# Antibody Fv designs against antibiotic biosynthesis monooxygenase

Target, antibiotic biosynthesis monooxygenase: MIVRIWRGWTTPANADAYEALLKGEVFPGIFAKRVDGFEAIELLRRDDGDEVEFTTLMWFRDLDAVKAFAGHDYEAAYVPVAARRILKRFDDRSRHHERRAREVPEQRETGKG

Starting Fv, with heavy (HC) and light (LC) chains each numbered sequentially: VH: EVQLQQSGAELVRPGALVKLSCKASGFTFTDNFIHWVKQRPEQGLELIGWIIAKYNFAIYDPKFQDKASITADTSSNTAYLQLSSLTSEDTAVYYCARSEAGFLKYWGQGTTLTVSS VL: DIKMTQSPSSMSASLGESVTITCKASRDINNSLSWYQQKPWKSPKTLIYYANRLDDGVPSRFSGSGSGQDYSLTISSLESDDTATYYCLQFFQLDYTFGSGTKLELK

A model of the two together, with the target as the first chain:
Amino acid sequence: MIVRIWRGWTTPANADAYEALLKGEVFPGIFAKRVDGFEAIELLRRDDGDEVEFTTLMWFRDLDAVKAFAGHDYEAAYVPVAARRILKRFDDRSRHHERRAREVPEQRETGKG
Amino acid sequence: EVQLQQSGAELVRPGALVKLSCKASGFTFTDNFIHWVKQRPEQGLELIGWIIAKYNFAIYDPKFQDKASITADTSSNTAYLQLSSLTSEDTAVYYCARSEAGFLKYWGQGTTLTVSS
Amino acid sequence: DIKMTQSPSSMSASLGESVTITCKASRDINNSLSWYQQKPWKSPKTLIYYANRLDDGVPSRFSGSGSGQDYSLTISSLESDDTATYYCLQFFQLDYTFGSGTKLELK
């Protein structure tokens, strides 16, 4: 599993509009492409005083899936005009990490009886 | 059913201002994005801009940045296109459209604007 | 800014023939392309989205193909109702550009 990480920041006033753009148009568009090996998107938000930070985590099976999504120069971030009008600042490049472990606490079985 | 009902034809003088409307029904207006498109016979179709309806946040094509103002009224489920300092180049049919996963899927019937001296 | 080159600008064909209309993007648009039919005095009607997916209610004689920069709309077994102007729209990363249109007339 490969995670593709990108960050963008808005003013507090623009944060909700940006989140709506991502969830309502950008993410559905990504899902509609049906990229083989694309697994999930997570959107993280942090309100940090005079800015709001958004982090997207995109999970791919392998690097070939990332390239199918992002092209040969897969680290380049393309930030649409609409997003640039909402964002205060953003990463020019996405970073990619190989997941080496994912560990989940053991779930207790509950007896009801 | 999804419907976008646009306001009627307008005949206006150069230098005037006009406000066109697009009333939505059959979907949750505040969860959606409304685009405005200009069509002239010799120029084809051009995107003017679009709006994140819930937050009244408009995004414009640079060509129309100083010409157009896009707004939304969530209480009436209506998007608006205001055009200022009208010239003969603004004579066109104007469409509103609702996007779905990026592409323009549902279209209004169009509003004809004629700018005549 | 992504430029779209649509060709031909016009064409004539007979009932029952197949025709193909093309759009070329100035860069890879990753199948972010839709096709529309517009009849005189009518609004555009969606035919194809994401390059090759047929919209609901559109006859199967319409098909889309292509990838990268090169995309095509094919209409097989032309009917009189297919007289219209056809447009492509690229919407890669929500940056919109229409093709210039192709006017289809029946002989």

All structures and binding effects described here were computed, not measured.

## LC CDR3 and its neighbours

The first design combined HC Y55N, LC Q93N and LC D95V, and its predicted binding was weaker than that of the start, the initial incumbent. HC N55 kept target A17 but lost D16 and A20. LC N93 still lay against target Y78 and P80, and LC V95 reached V81, but both LC hydrogen bonds to target K33 disappeared.

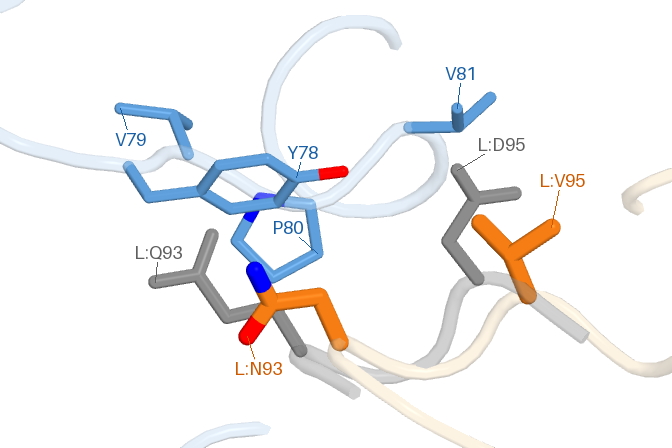
LC Q93N and D95V beside target Y78 to V81, with old side chains gray, new ones orange and target residues blue. In every panel, a dashed line is a polar contact in that particular model; only those that persist from model to model count as bonds in the text.

HC F57M with LC L94P and Y96K came out behind in the prediction. HC M57 added target N14, LC P94 traded target E25 for L21, P80 and A82, and LC K96 formed a salt bridge with E25. However, HC CDR3 lost its backbone hydrogen bond to E25 and its contact with target P28, which may have outweighed the new charge pair.

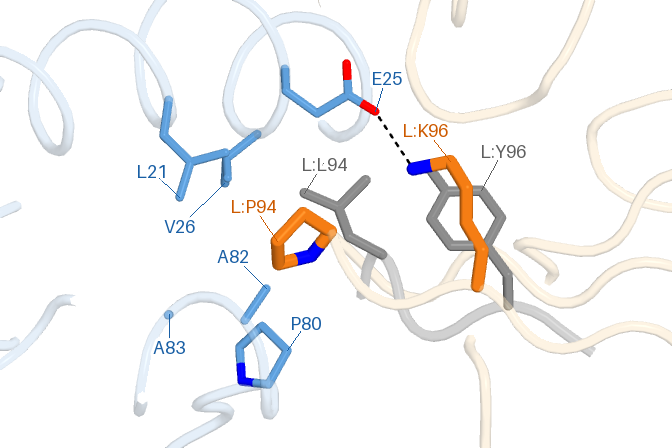
LC L94P and Y96K near target L21, E25, P80 and A82.

With LC S32A and L94N, predicted binding was much weaker. Alanine lacked the hydroxyl that had bonded to target K33. LC N94 replaced leucine's packing against target E25 with a hydrogen bond, while HC G102 lost its own bond to that glutamate.

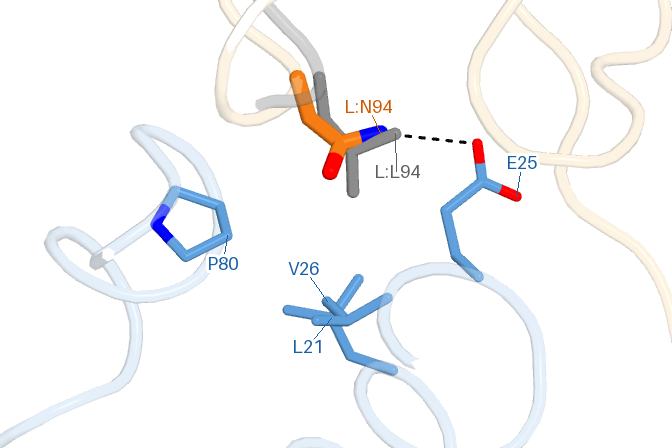
LC L94N with target L21, E25, V26 and P80.

## Around target E25, K33 and Y78

Pairing HC G102Q with LC Y50R left predicted binding about the same, so the start remained the incumbent. The glutamine bonded to the target E25 backbone and touched G29, and the arginine added K33 to its contact with target A32. Against those gains, LC N30 and S32 lost their hydrogen bonds to K33.

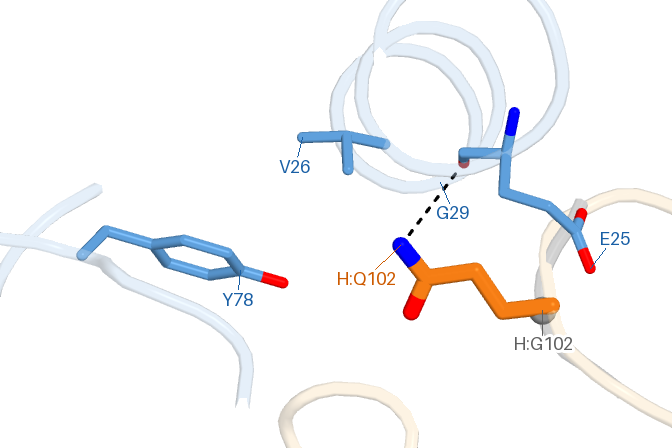
HC G102Q among target E25, V26, G29 and Y78.

LC S32Y alone came out ahead in the prediction and became the incumbent. Serine had offered target K33 a hydrogen bond, whereas tyrosine packed against both K33 and Y78. A broad ring probably suited the lysine's long aliphatic stem and the aromatic neighbour. LC R53 and Q93 also gained hydrogen bonds to target K33 and Y78, respectively.

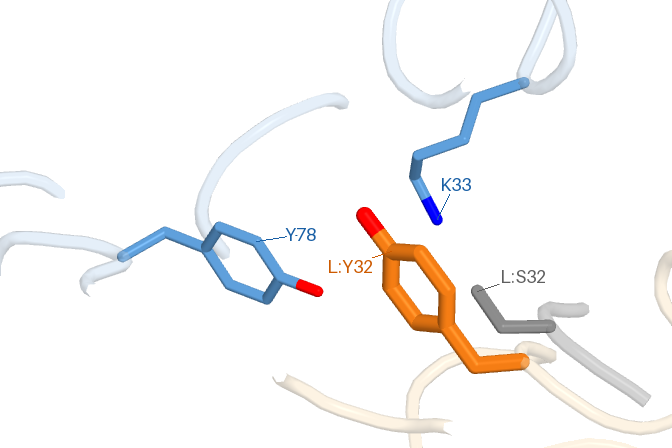
LC S32Y with target K33 and Y78.

Adding HC F57Y and G102Q made predicted binding stronger, and both were carried forward. HC Y57 kept the same target partners, A17 and I86. HC Q102 retained glycine's backbone bond to target E25, packed against E25 and G29, and hydrogen-bonded to Y78 and the V26 backbone. That network made glutamine the likelier contributor, although it was never tested alone.

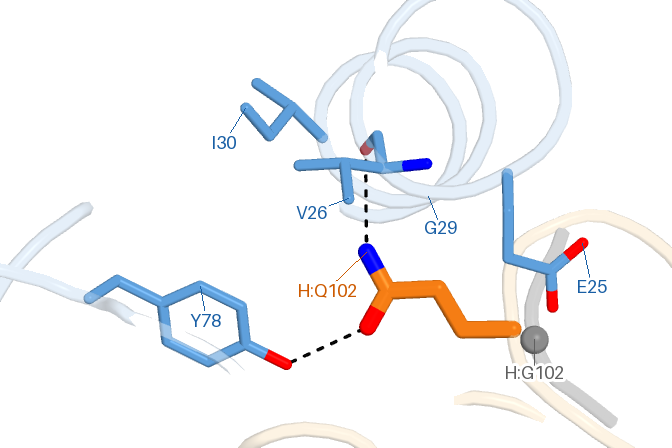
HC G102Q surrounded by target E25, V26, G29, I30 and Y78.

HC F33L, Y55R and S99T together fell far behind the incumbent in the prediction. HC L33 kept target E25 but no longer reached L21 or G24, and HC R55 lost A20. HC T99 preserved serine's hydrogen bond to E25. Removing two rings from this helical surface may have been costly, but the effects could not be separated.

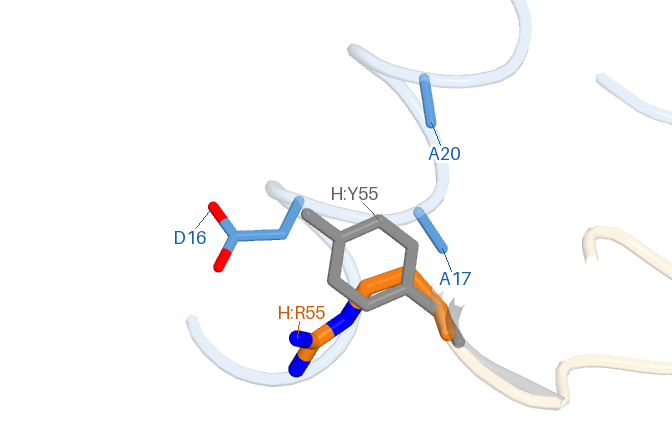
HC Y55R beside target D16, A17 and A20.

For LC L94N on its own, predicted binding was much weaker. Leucine had touched target E25 and P80, but asparagine kept only P80, and HC Q102 lost its bond to the target V26 backbone. Since asparagine had also fared badly when it bonded to E25, this site seemed to prefer nonpolar packing.

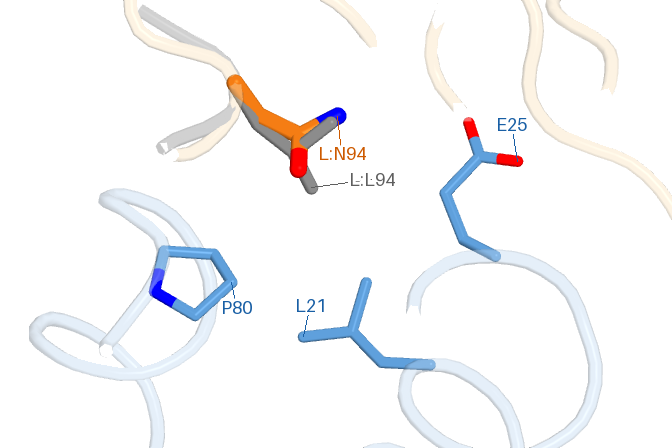
LC L94N near target L21, E25 and P80.

## LC CDR1, LC CDR2 and HC CDR3

A design carrying HC I52S, HC E100F and LC R53Y came out ahead in the prediction, and all three entered the incumbent. LC Y53 kept the bond to the target K33 backbone and packed against K33 and R34, without arginine's positive charge beside R34. LC framework residue Y49 gained a hydrogen bond to R34. HC S52 gave up target A17 and HC F100 only grazed E25, so relief of charge repulsion was a plausible but unisolated cause.

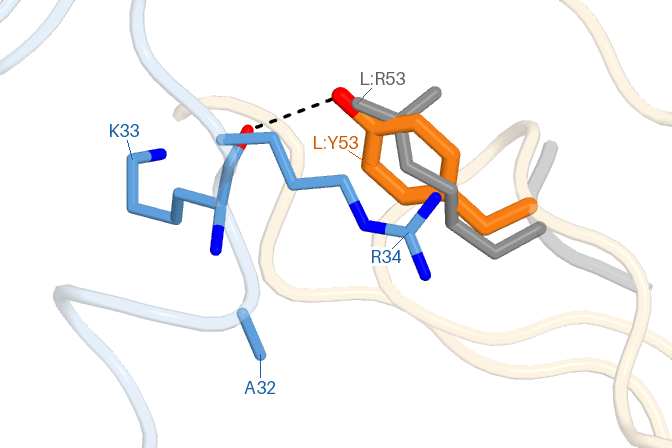
LC R53Y next to target A32, K33 and R34.

Predicted binding was essentially unchanged by HC Y55M and LC N30Y, and neither was kept. Methionine held target A17 but exchanged D16 and A20 for I86. LC Y30 kept its backbone bond to target K33 and swapped a hydrogen bond to the F69 backbone for packing on G71.

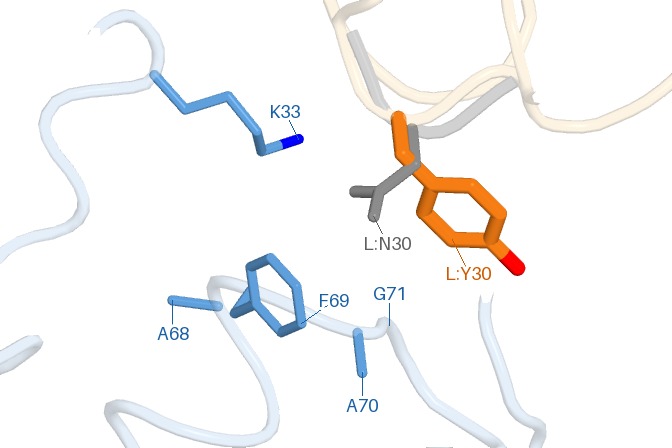
LC N30Y with target K33 and A68 to G71.

LC N30H, Y32P and Y50P gave much weaker predicted binding. The complex could not be modelled with confidence, so the new contacts were unknown. All three original residues had engaged target K33, with the tyrosines also covering G29, A32 and Y78. Prolines removed those rings and may have distorted the loops.

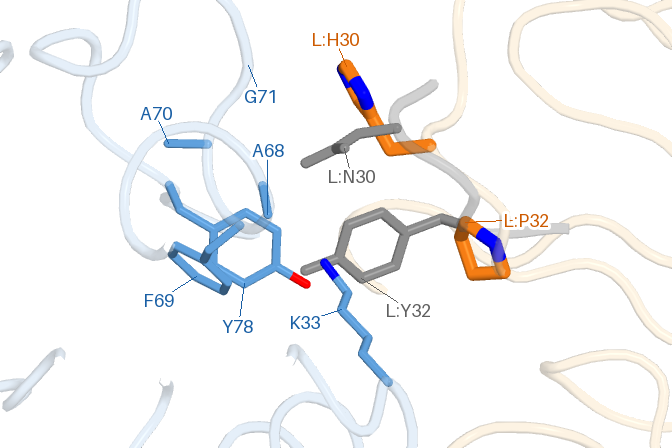
LC N30H and Y32P near target K33, F69 and Y78.

HC A101L with Q102L landed far behind in the prediction, again without a reliable binding position. The alanine had rested against target P28, where leucine may have been too bulky. At HC 102, leucine could not supply the side-chain hydrogen bonds available to glutamine near target V26 and Y78.

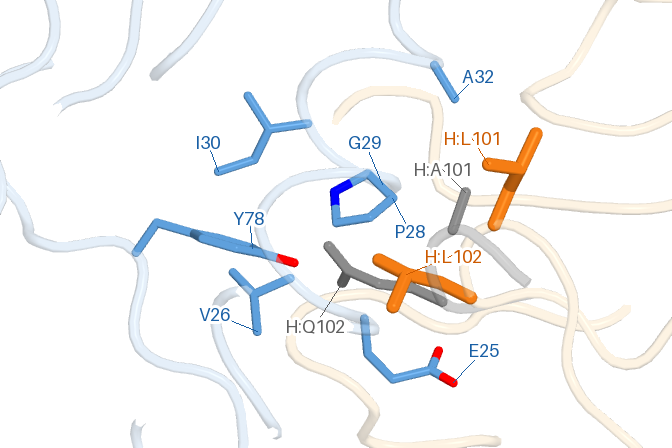
HC A101L and Q102L with target E25, V26, P28, G29 and Y78.

When LC Y32A, Y53K and Q93R were combined, predicted binding was much weaker. LC A32 lost both target K33 and Y78, consistent with the ring's value there. LC K53 kept tyrosine's contacts but returned a positive charge to the R34 region. LC R93 preserved backbone bonds to target Y78 and V81, yet replaced glutamine's hydrogen bond to R84 with a like-charge encounter.

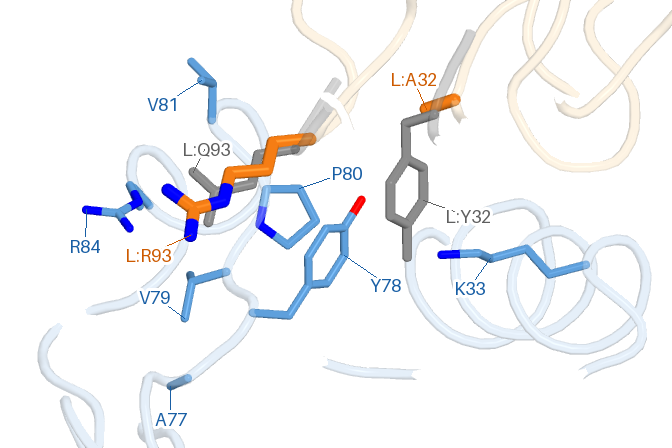
LC Q93R and Y32A near target K33, Y78, V81 and R84.

## HC CDR2 and the target's arginines

HC A58G came out level with the incumbent in the prediction and was not adopted. Alanine had only brushed target R85 and glycine made no lasting contact, so little was at stake.

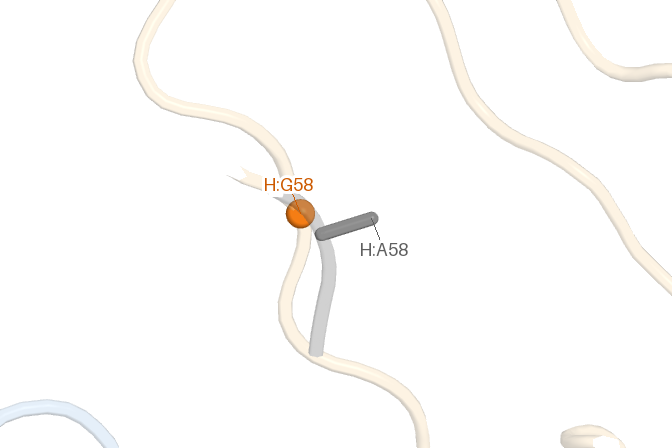
HC A58G, with no target residue close enough to be drawn.

HC W50F and Y55N also left predicted binding about the same, and the incumbent stayed. The smaller ring at HC 50 still covered target A82. HC N55 lost target D16 and A20, while HC N32 gained hydrogen bonds to E25 and the G24 backbone. Tyrosine at HC 55 therefore appeared dispensable in this setting.

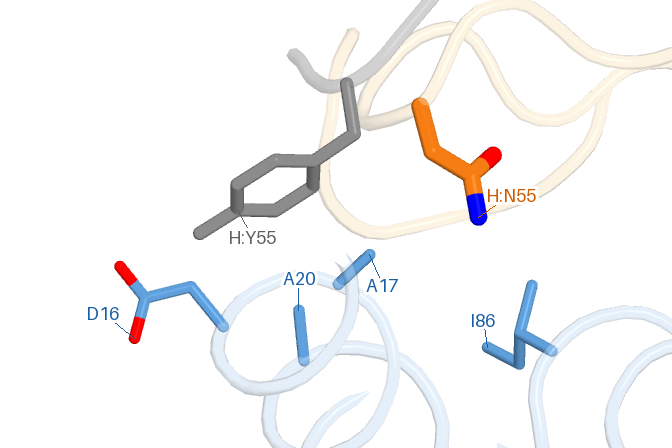
HC Y55N with target D16, A17, A20 and I86.

Predicted binding was weaker with HC F33L and LC Y53E. The glutamate formed a salt bridge with target R34 but gave up tyrosine's packing and hydrogen bond at K33. HC L33 lost target L21, and HC Q102 lost its V26 hydrogen bond and G29 contact. Complementary charge apparently did not compensate for these losses.

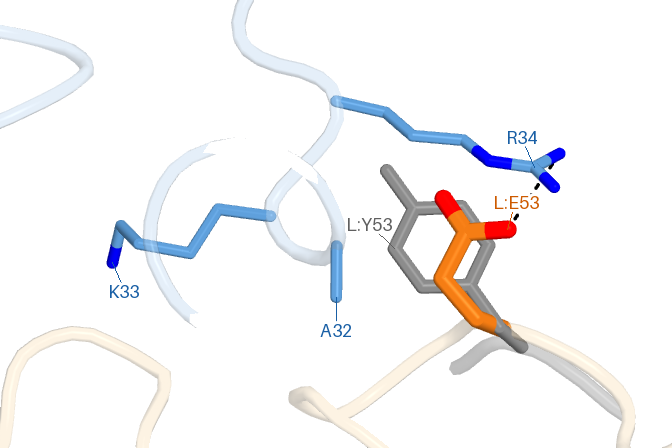
LC Y53E beside target A32, K33 and R34.

HC A58V with LC L94N and D95E came out behind in the prediction. HC V58 made no steady contact, LC N94 still touched target P80, and LC E95 kept V81 while adding a salt bridge to R84. HC Q102 again lost its V26 bond and G29 contact. Given its earlier result alone, L94N was the likeliest liability.

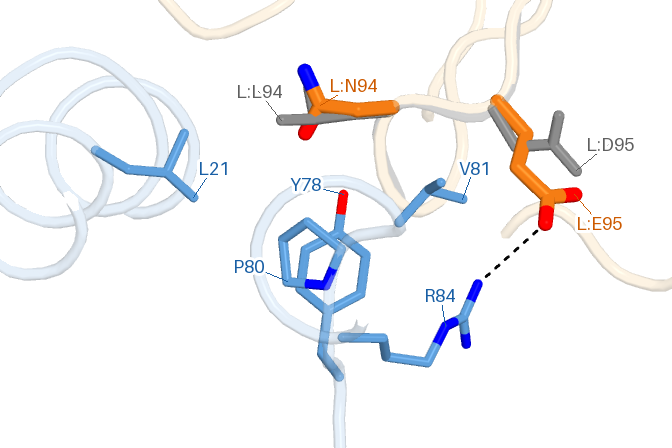
LC L94N and D95E near target P80, V81 and R84.

## What the predictions favor

The best design carried HC I52S, F57Y, E100F and G102Q with LC S32Y and R53Y. Its interface was modelled with confidence, and its predicted binding was much stronger than the start's.

Final sequence: VH: EVQLQQSGAELVRPGALVKLSCKASGFTFTDNFIHWVKQRPEQGLELIGWISAKYNYAIYDPKFQDKASITADTSSNTAYLQLSSLTSEDTAVYYCARSFAQFLKYWGQGTTLTVSS VL: DIKMTQSPSSMSASLGESVTITCKASRDINNYLSWYQQKPWKSPKTLIYYANYLDDGVPSRFSGSGSGQDYSLTISSLESDDTATYYCLQFFQLDYTFGSGTKLELK

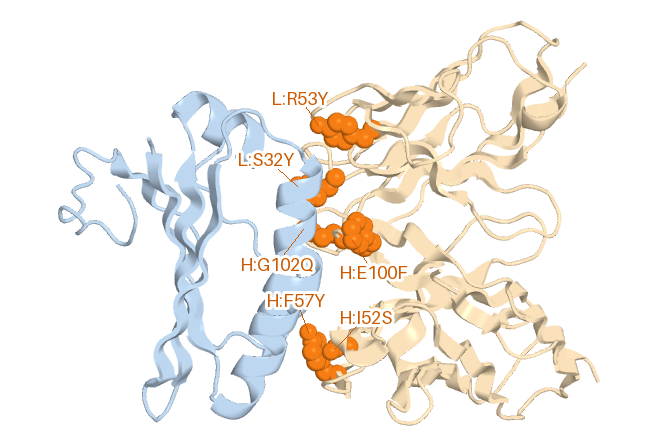
The final complex, with the target pale blue, the binder pale orange and side chains that differ from the start as orange spheres.

The predictions favor aromatic packing around target K33 and Y78, and nonpolar contact near P80. The clearest evidence came from single substitutions, which supported tyrosine at LC 32 and leucine over asparagine at LC 94.

Combined substitutions suggest keeping tyrosines at LC 50 and 53 along target G29 to R34, and phenylalanine at HC 33 against L21 and E25. They also point to a small residue at HC 101 facing target P28, glutamine at HC 102 linking V26 and Y78, and a neutral polar side chain at LC 93 beside R84. HC 50, 55 and 58 appeared more tolerant.

The predictions argue against positive charges near target R34 and R84, prolines in place of the LC tyrosines, and paired leucines at HC 101 and 102. Salt bridges should not come at the expense of existing packing and hydrogen bonds: designs that added one to target E25, R34 or R84 all lost contacts elsewhere and came out behind in the prediction.